The target is a DUF2190 family protein from Comamonas.

Target sequence: MSDSPAFEISPAHALARLQATANFADSGPAASTIALYDADERLLVTLTLTKPCGQIAEAGYLVLTQASGGGDMILTSGQAAIGVWATGDGQLIGRGLVTDEAGAGHFKLLGSTGTQLYAGGKAILGETRID

Starting nanobody, numbered sequentially along the chain: QVQLVESGGGSVQAGGSLRLSCAASGSISGFFAMAWFRQAPGKGREGVAVIRLKPRYADAVKGRFTISQDNAKNTLYLQMNSLKPEDTAMYYCAATTLYSPNENPFILEEYQYWGQGTQVTVSS

Folding the sequences together gives this model.
């Protein structure tokens, strides 16, 4: 917990930053993706987002939308730990922790098995908010 | 445009230690990967150590070299212990902002930015 106030941006400035993030993620013809890795850096699944990648909510965050409502096919079994979000042409947007919806991760997974993924199944993005 | 500048090279006797530094002109937390490569005279450039999601090492240096980064200083380090004459090479810092799903993190063509190199010479 910081003992000093951080630089605070106005709500309008925060919205402009979120729109720039969405525009960057949506650059080019292909949709952006979130690759999910386990702690050993094994690629488990790649989630494809819609284009546009999401919607900016009234509360001031970008909610990401997965293109397939049924999920993306899991290639390798493992426990998802880290997500890497990249533009369709491969430019890194950001990376962060993966949790289930109850956790504090930057990327959320929906489903009853938490972050455990099983090859041949489908991974479904939970409510993932970018601020 | 990102610039990478290596330092810390030099001559050392076998068994000695050196610490290489790579200062970046911008934030290193924004790179997908940062790595050390090396090139001995007459040989190809080969991977030494890399950070993508976690540190990884070429087999020849495992247990002897440690890669680390200091995000506050925008600097990548390579601590080299138990140096051998075969470690003699020009050492290069490299980085990329491009995501790659390739399991091999030492593909030269995937790295966008390169430093000028720093010479490490290990005498017997």
């Amino acid at each position: 917990m910081s003992d000093s106030p951080a630089f605070e941006i106005s709500p309008a400035h925060a919205l402009a930053r979120l729109q720039a993030t969405a525009n960057f993620a949506d650059s080019g013809p292909a949709a952006s993706t979130i690759a999910l890795y386990d702690a050993d850096e094994r690629l488990l699944v790649t989630l494809t987002l819609t284009k546009p990648c999401g919607q900016i909510a009234e509360a001031g965050y970008l909610v990401l939308t997965q293109a397939s409502g049924g999920g993306d096919m899991i290639l390798t079994s493992g426990q998802a730990a880290i997500g890497v979000w990249a533009t369709g042409d491969g430019q890194l947007i950001g990376r962060g922790l993966v949790t289930d919806e109850a956790g504090a991760g930057h990327f959320k997974l929906l489903g009853s098995t938490g972050t455990q993924l099983y090859a041949g199944g489908k991974a479904i993005l939970g409510e993932t908010r970018i601020d | 445009q990102v610039q990478l500048v290596e330092s810390g090279g030099g001559s050392v006797q076998a068994g000695g230690s050196l610490r290489l530094s790579c200062a970046a002109s911008g934030s290193i937390s924004g790179f997908f990967a940062m790595a050390w490569f090396r090139q001995a005279p007459g040989k190809g450039r080969e991977g030494v150590a890399v950070i993508r999601l976690k540190p990884r090492y070429a087999d020849a240096v495992k247990g002897r070299f440690t890669i680390s980064q200091d995000n506050a200083k925008n600097t990548l380090y390579l601590q080299m212990n138990s140096l051998k004459p075969e470690d003699t090479a020009m050492y290069y810092c490299a980085a990329t902002t491009l995501y790659s799903p390739n399991e091999n993190p030492f593909i030269l063509e995937e790295y966008q930015y390169w430093g000028q190199g720093t010479q490490v010479t290990v005498s017997s």

Every structure and outcome here comes from computation, and none has been measured.

## Mutant 1: R52T

Q: In the binder's CDR2 loop, R52 hydrogen-bonds through its backbone to target R95. What happens with R52T?

A: Predicted affinity is far lower, and the starting design remains the current lead. The mutant cannot be placed reliably on the target. Threonine could in principle make the same backbone bond, so that contact does not explain the loss; perhaps its branched side chain changes the loop's shape.

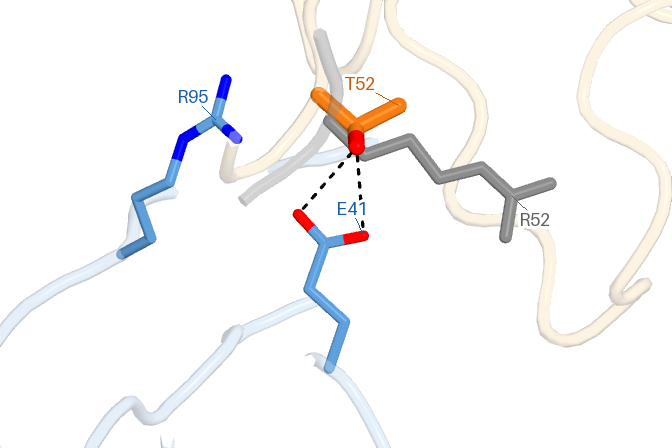
R52T beside target E41 and R95, with the old side chain gray, the new one orange and target residues blue. Each close-up shows one of several predicted models, with close polar atoms joined by dashes; only those that persist from model to model count as bonds in the text.

## Mutant 2: R56A

Q: Binder R56, also in CDR2, forms a salt bridge with target E41. How does R56A fare?

A: It comes out level in the prediction and is not kept. Alanine has no lasting contact with the target. Elsewhere, the backbone of binder K54 gains a hydrogen bond to target E41, while binder T97 loses its bond to target Q91. The salt bridge appears dispensable.

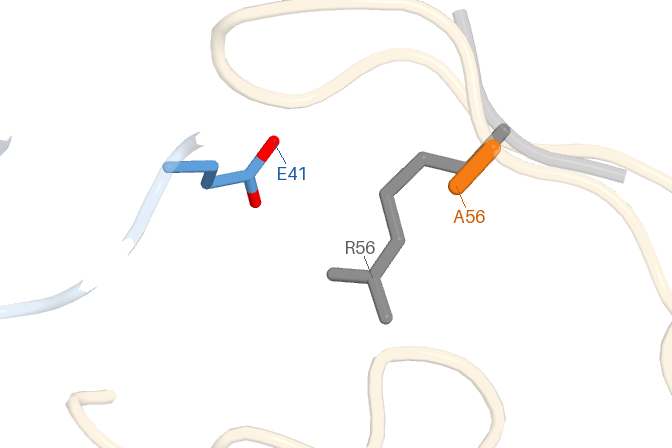
R56A with target E41.

## Mutant 3: L53Y

Q: Binder L53 in CDR2 rests against target Y37, E41 and I82. What does L53Y do?

A: It is predicted to destabilize the complex severely, and is dropped. No dependable binding arrangement emerges, leaving no contacts to interpret. Either the larger ring or its polar hydroxyl might be hard to accommodate.

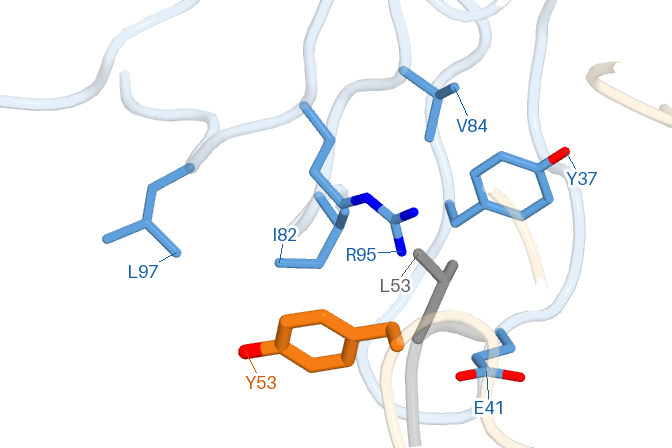
L53Y among target Y37, E41, I82, V84 and R95.

## Mutant 4: L98R

Q: In the binder's CDR3 loop, L98 lies against target Q91. What is the effect of L98R?

A: The substitution is expected to enhance affinity, and this mutant becomes the current lead. Arginine hydrogen-bonds to the backbone of target D89 and touches target G90. A long hydrogen-bond donor probably suits this polar, acidic loop better than leucine does.

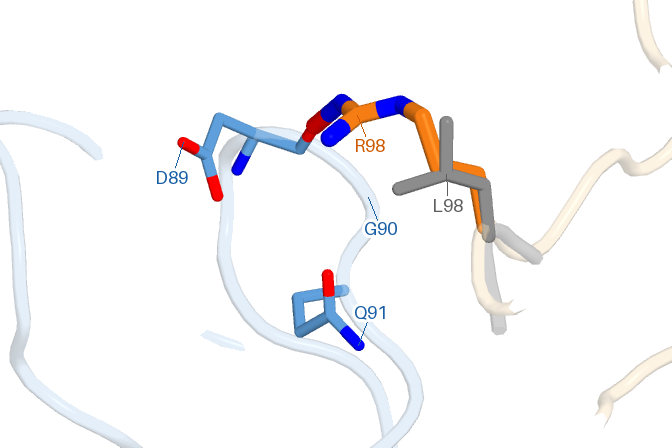
L98R beside target D89, G90 and Q91.

## Mutant 5: Y99R

Q: Binder Y99 in CDR3 covers target strand residues A35, Y37, V84 and A86, hydrogen-bonds to that Y37, and pairs backbone to backbone with target G90. How does Y99R compare?

A: Predicted affinity is higher, making L98R + Y99R the current lead. Arginine gives up target Y37 but keeps the other contacts, adding hydrogen bonds to the target's T33 side chain and the backbone of T33 and V84. Its hydrocarbon stem likely stands in for the ring while its tip reaches new polar partners. Elsewhere, the backbones of binder L53 and S100 gain bonds to target E41 and Y37, respectively, and binder K54 stops packing against target D40.

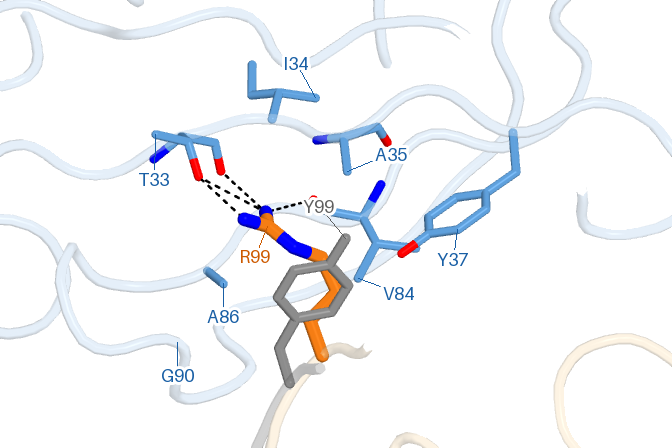
Y99R among target T33, A35, Y37, V84, A86 and G90.

## Mutant 6: R99L

Q: Binder R99 now combines nonpolar packing with hydrogen bonds to target T33 and V84. Where does R99L land?

A: It comes out far behind in the prediction, so arginine stays. Leucine touches target V84, A86 and L92 and keeps the backbone bond to G90, but its side chain cannot hydrogen-bond. Binder F32 also loses contact with target V84, and binder S100 loses its bond to target Y37. Nonpolar packing alone seems insufficient here.

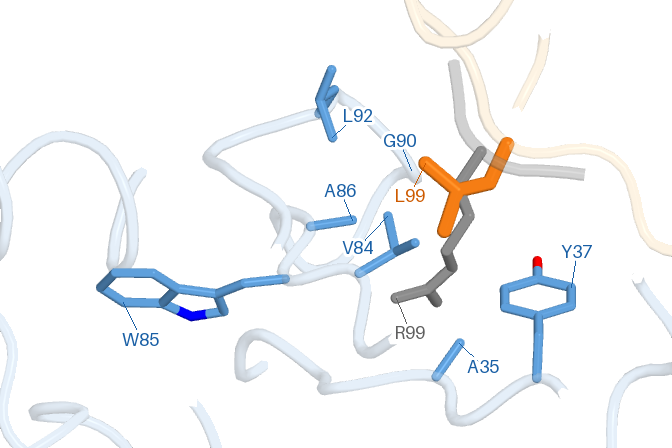
R99L among target A35, V84, A86, G90 and L92.

## Mutant 7: E103S

Q: In the current lead, binder E103 of CDR3 leans on target R42 and forms a salt bridge with it. What follows from E103S?

A: Predicted affinity is essentially unchanged, and glutamate is retained. Serine only grazes target E41 and R42. The charge pair may be exposed to water, where it would contribute little.

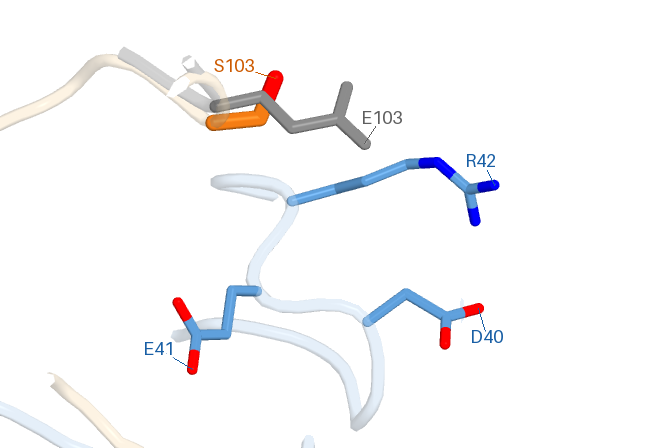
E103S near target D40, E41 and R42.

## Mutant 8: L53F

Q: Binder L53 now touches target E41 and I82, and its backbone hydrogen-bonds to that E41. How does L53F do?

A: It is predicted to stabilize the complex, and the current lead becomes L53F + L98R + Y99R. Phenylalanine preserves those contacts and also reaches target Y37 and V84, probably filling this largely nonpolar patch more completely. That points to the hydroxyl as the trouble with L53Y, although tyrosine was tried before the CDR3 changes.

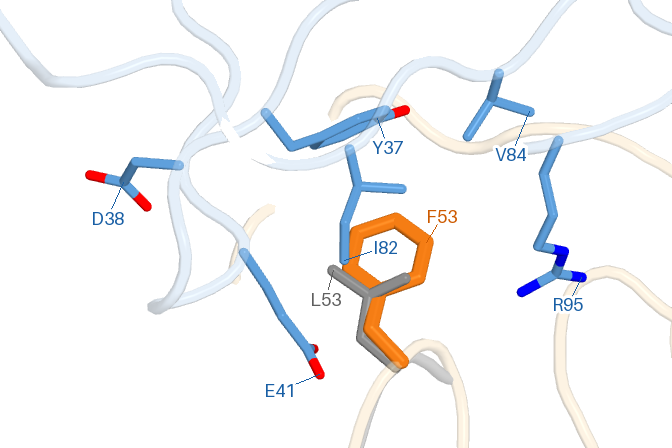
L53F among target Y37, E41, I82 and V84.

## Mutant 9: F32L

Q: In the binder's CDR1 loop, F32 sits against target V84, and its backbone hydrogen-bonds to target R95. What does F32L bring?

A: It is expected to reduce affinity sharply and is discarded. Leucine keeps the same contacts. Meanwhile, binder R52 gains a salt bridge to target E41, and binder K54 loses its bond to the backbone of target A39. These shifts do not clearly explain so large a drop; the ring may fill space or support neighboring loops in a way leucine cannot.

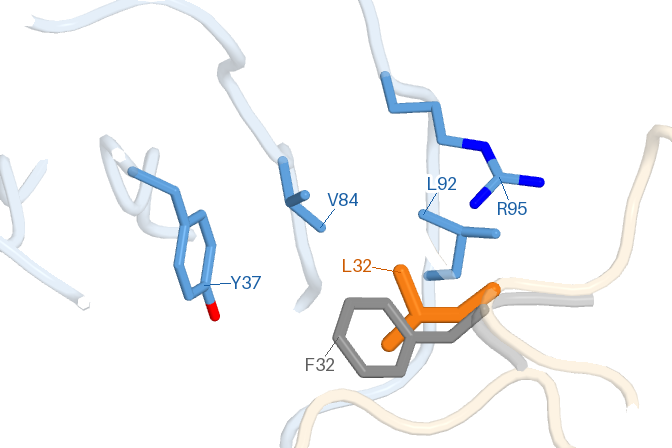
F32L with target Y37, V84, L92 and R95.

## Mutant 10: R99Y

Q: Binder R99 lies across target A35, V84 and A86 and hydrogen-bonds to T33, V84 and G90. With binder F53 now in place, what does the reversal R99Y do?

A: Predicted affinity is far lower, so the current lead stands. Tyrosine covers target A35, Y37, V84 and A86 and retains the G90 backbone bond, but lacks the bonds to T33 and V84. Binder F53 picks up contact with target R95, while binder R52 stops resting on target E41. As with leucine, the missing hydrogen bonds are the likely cost.

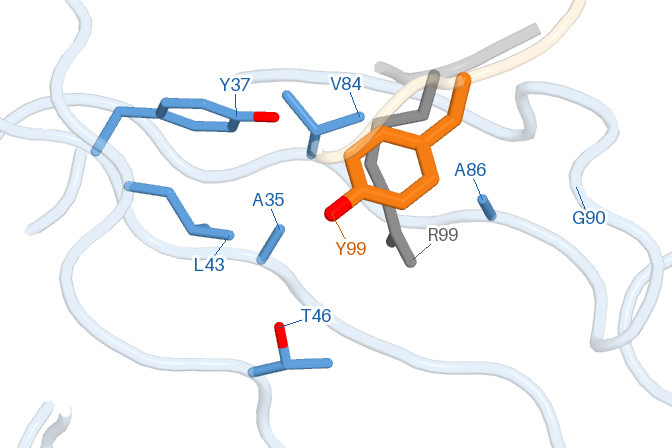
R99Y among target A35, Y37, V84, A86 and G90.

## Mutant 11: F32I

Q: Binder F32 meets target V84 with its ring and target R95 with its backbone. What about F32I?

A: This mutant falls far behind in the prediction, and phenylalanine stays. Isoleucine holds the same contacts, while binder R52 gains a salt bridge to target E41 and binder R99 settles against target T33. Again the contacts do not account for the result, but leucine and isoleucine together suggest that the ring's size or flatness matters.

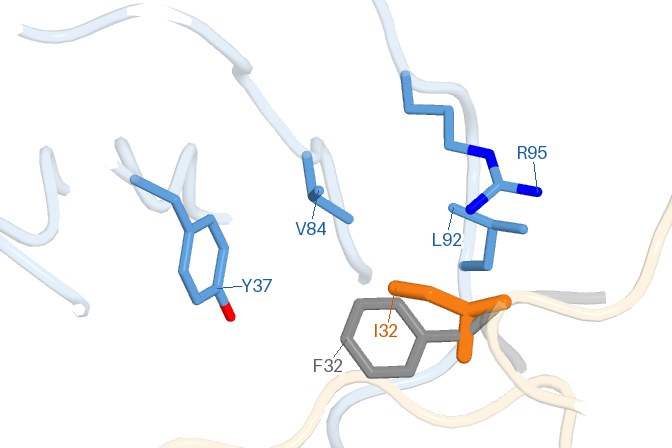
F32I with target Y37, V84, L92 and R95.

## Mutant 12: F53D

Q: The ring of binder F53 nestles against target Y37, E41, I82 and V84. How does F53D compare?

A: It is predicted to destabilize the complex greatly and is not adopted. The mutant's position on the target is too uncertain to read contacts from. Aspartate would plausibly sacrifice nonpolar packing while bringing a negative charge close to target E41.

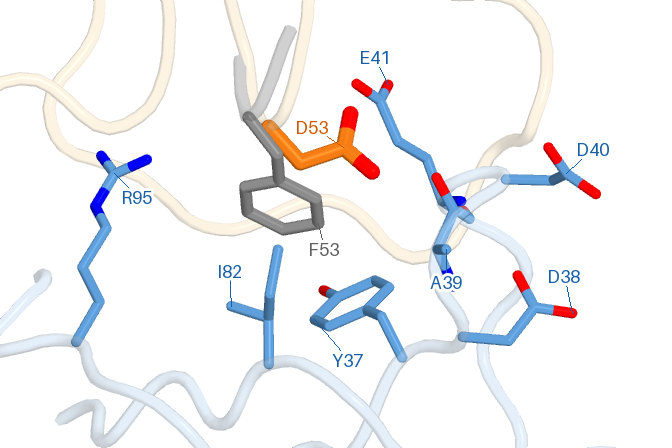
F53D laid onto the earlier design's pose, near target Y37, D40, E41, I82 and R95.

## Mutant 13: G30W

Q: Binder G30 in CDR1 just brushes target L92. What happens with G30W?

A: Predicted affinity is lower, so glycine remains. Despite its size, tryptophan also makes only glancing contact with target L92. Binder R99 now touches target Y37 but loses its hydrogen bonds to target T33 and V84, suggesting that added bulk in CDR1 disturbs CDR3.

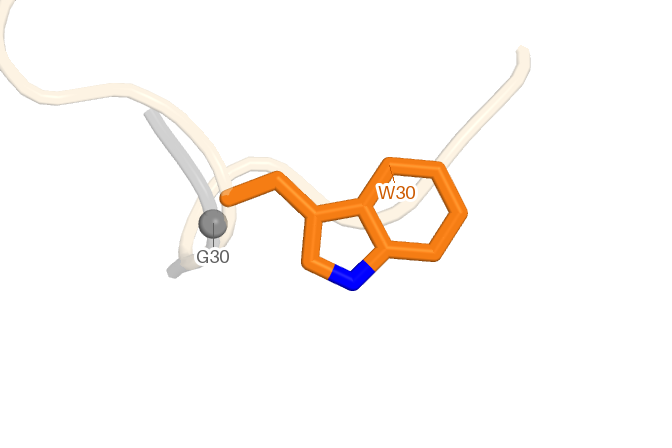
G30W, with no target residue close enough to be drawn.

## Mutant 14: R56Y

Q: Binder R56 still pairs its charge with target E41. Where does R56Y come out?

A: It comes out behind in the prediction and is set aside. Tyrosine finds no consistent partner on the target, and binder R52 loses its packing against target E41. Since alanine was tolerated in the starting design, the bulky ring is a likelier cause than the lost salt bridge alone.

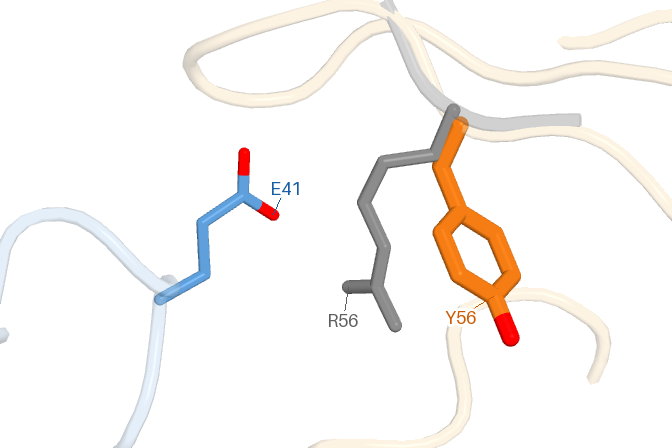
R56Y with target E41.

## Mutant 15: F53R

Q: Binder F53 contacts the target's acidic E41 as well as its Y37, I82 and V84. What is the effect of F53R?

A: The substitution is expected to reduce affinity, leaving the current lead unchanged. Arginine keeps the backbone bond to target E41 and contact with I82, but no longer packs against Y37, E41 or V84. Binder R52 also slips off target E41. A complementary charge apparently cannot replace the ring's broad coverage.

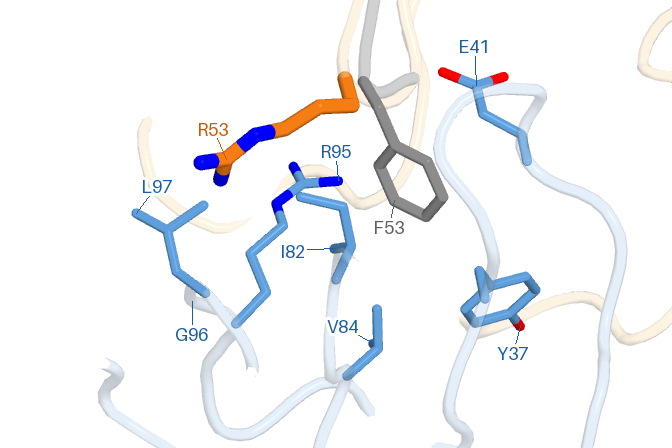
F53R among target Y37, E41, I82, V84 and R95.

## What this target wants

The best design overall is L53F + L98R + Y99R, which has a confidently modelled interface and comes out far ahead of the starting nanobody in the prediction.

Final sequence: QVQLVESGGGSVQAGGSLRLSCAASGSISGFFAMAWFRQAPGKGREGVAVIRFKPRYADAVKGRFTISQDNAKNTLYLQMNSLKPEDTAMYYCAATTRRSPNENPFILEEYQYWGQGTQVTVSS

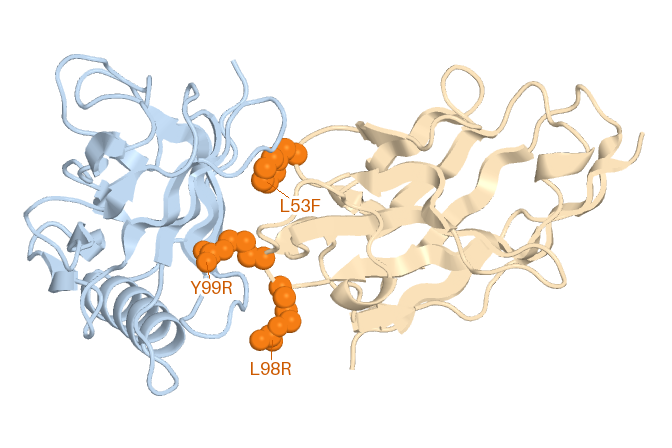
The whole final complex, with the target pale blue, the binder pale orange and the side chains of L53F + L98R + Y99R as orange spheres.

The predictions favor phenylalanine at binder positions 32 and 53, with F32 against target V84 and F53 spanning target Y37, E41, I82 and V84. In CDR3 they favor arginine at 98, which reaches the backbone of target D89, and at 99, which lies over the target's nonpolar strand surface while hydrogen-bonding to T33 and V84. The benefit of these arginines seems to come from hydrogen bonds, as neither forms a modelled salt bridge.

The predictions also favor keeping binder R52 and G30, though each was compared with only one alternative. The salt bridges from binder R56 and E103 could each be removed at little predicted cost.

On the same computed evidence, a binder should avoid leucine or isoleucine at 32, a hydroxyl-bearing ring or a charge at 53, and bulky aromatics at 30 and 56. At 99, it should avoid side chains that cover the surface without supplying arginine's hydrogen bonds.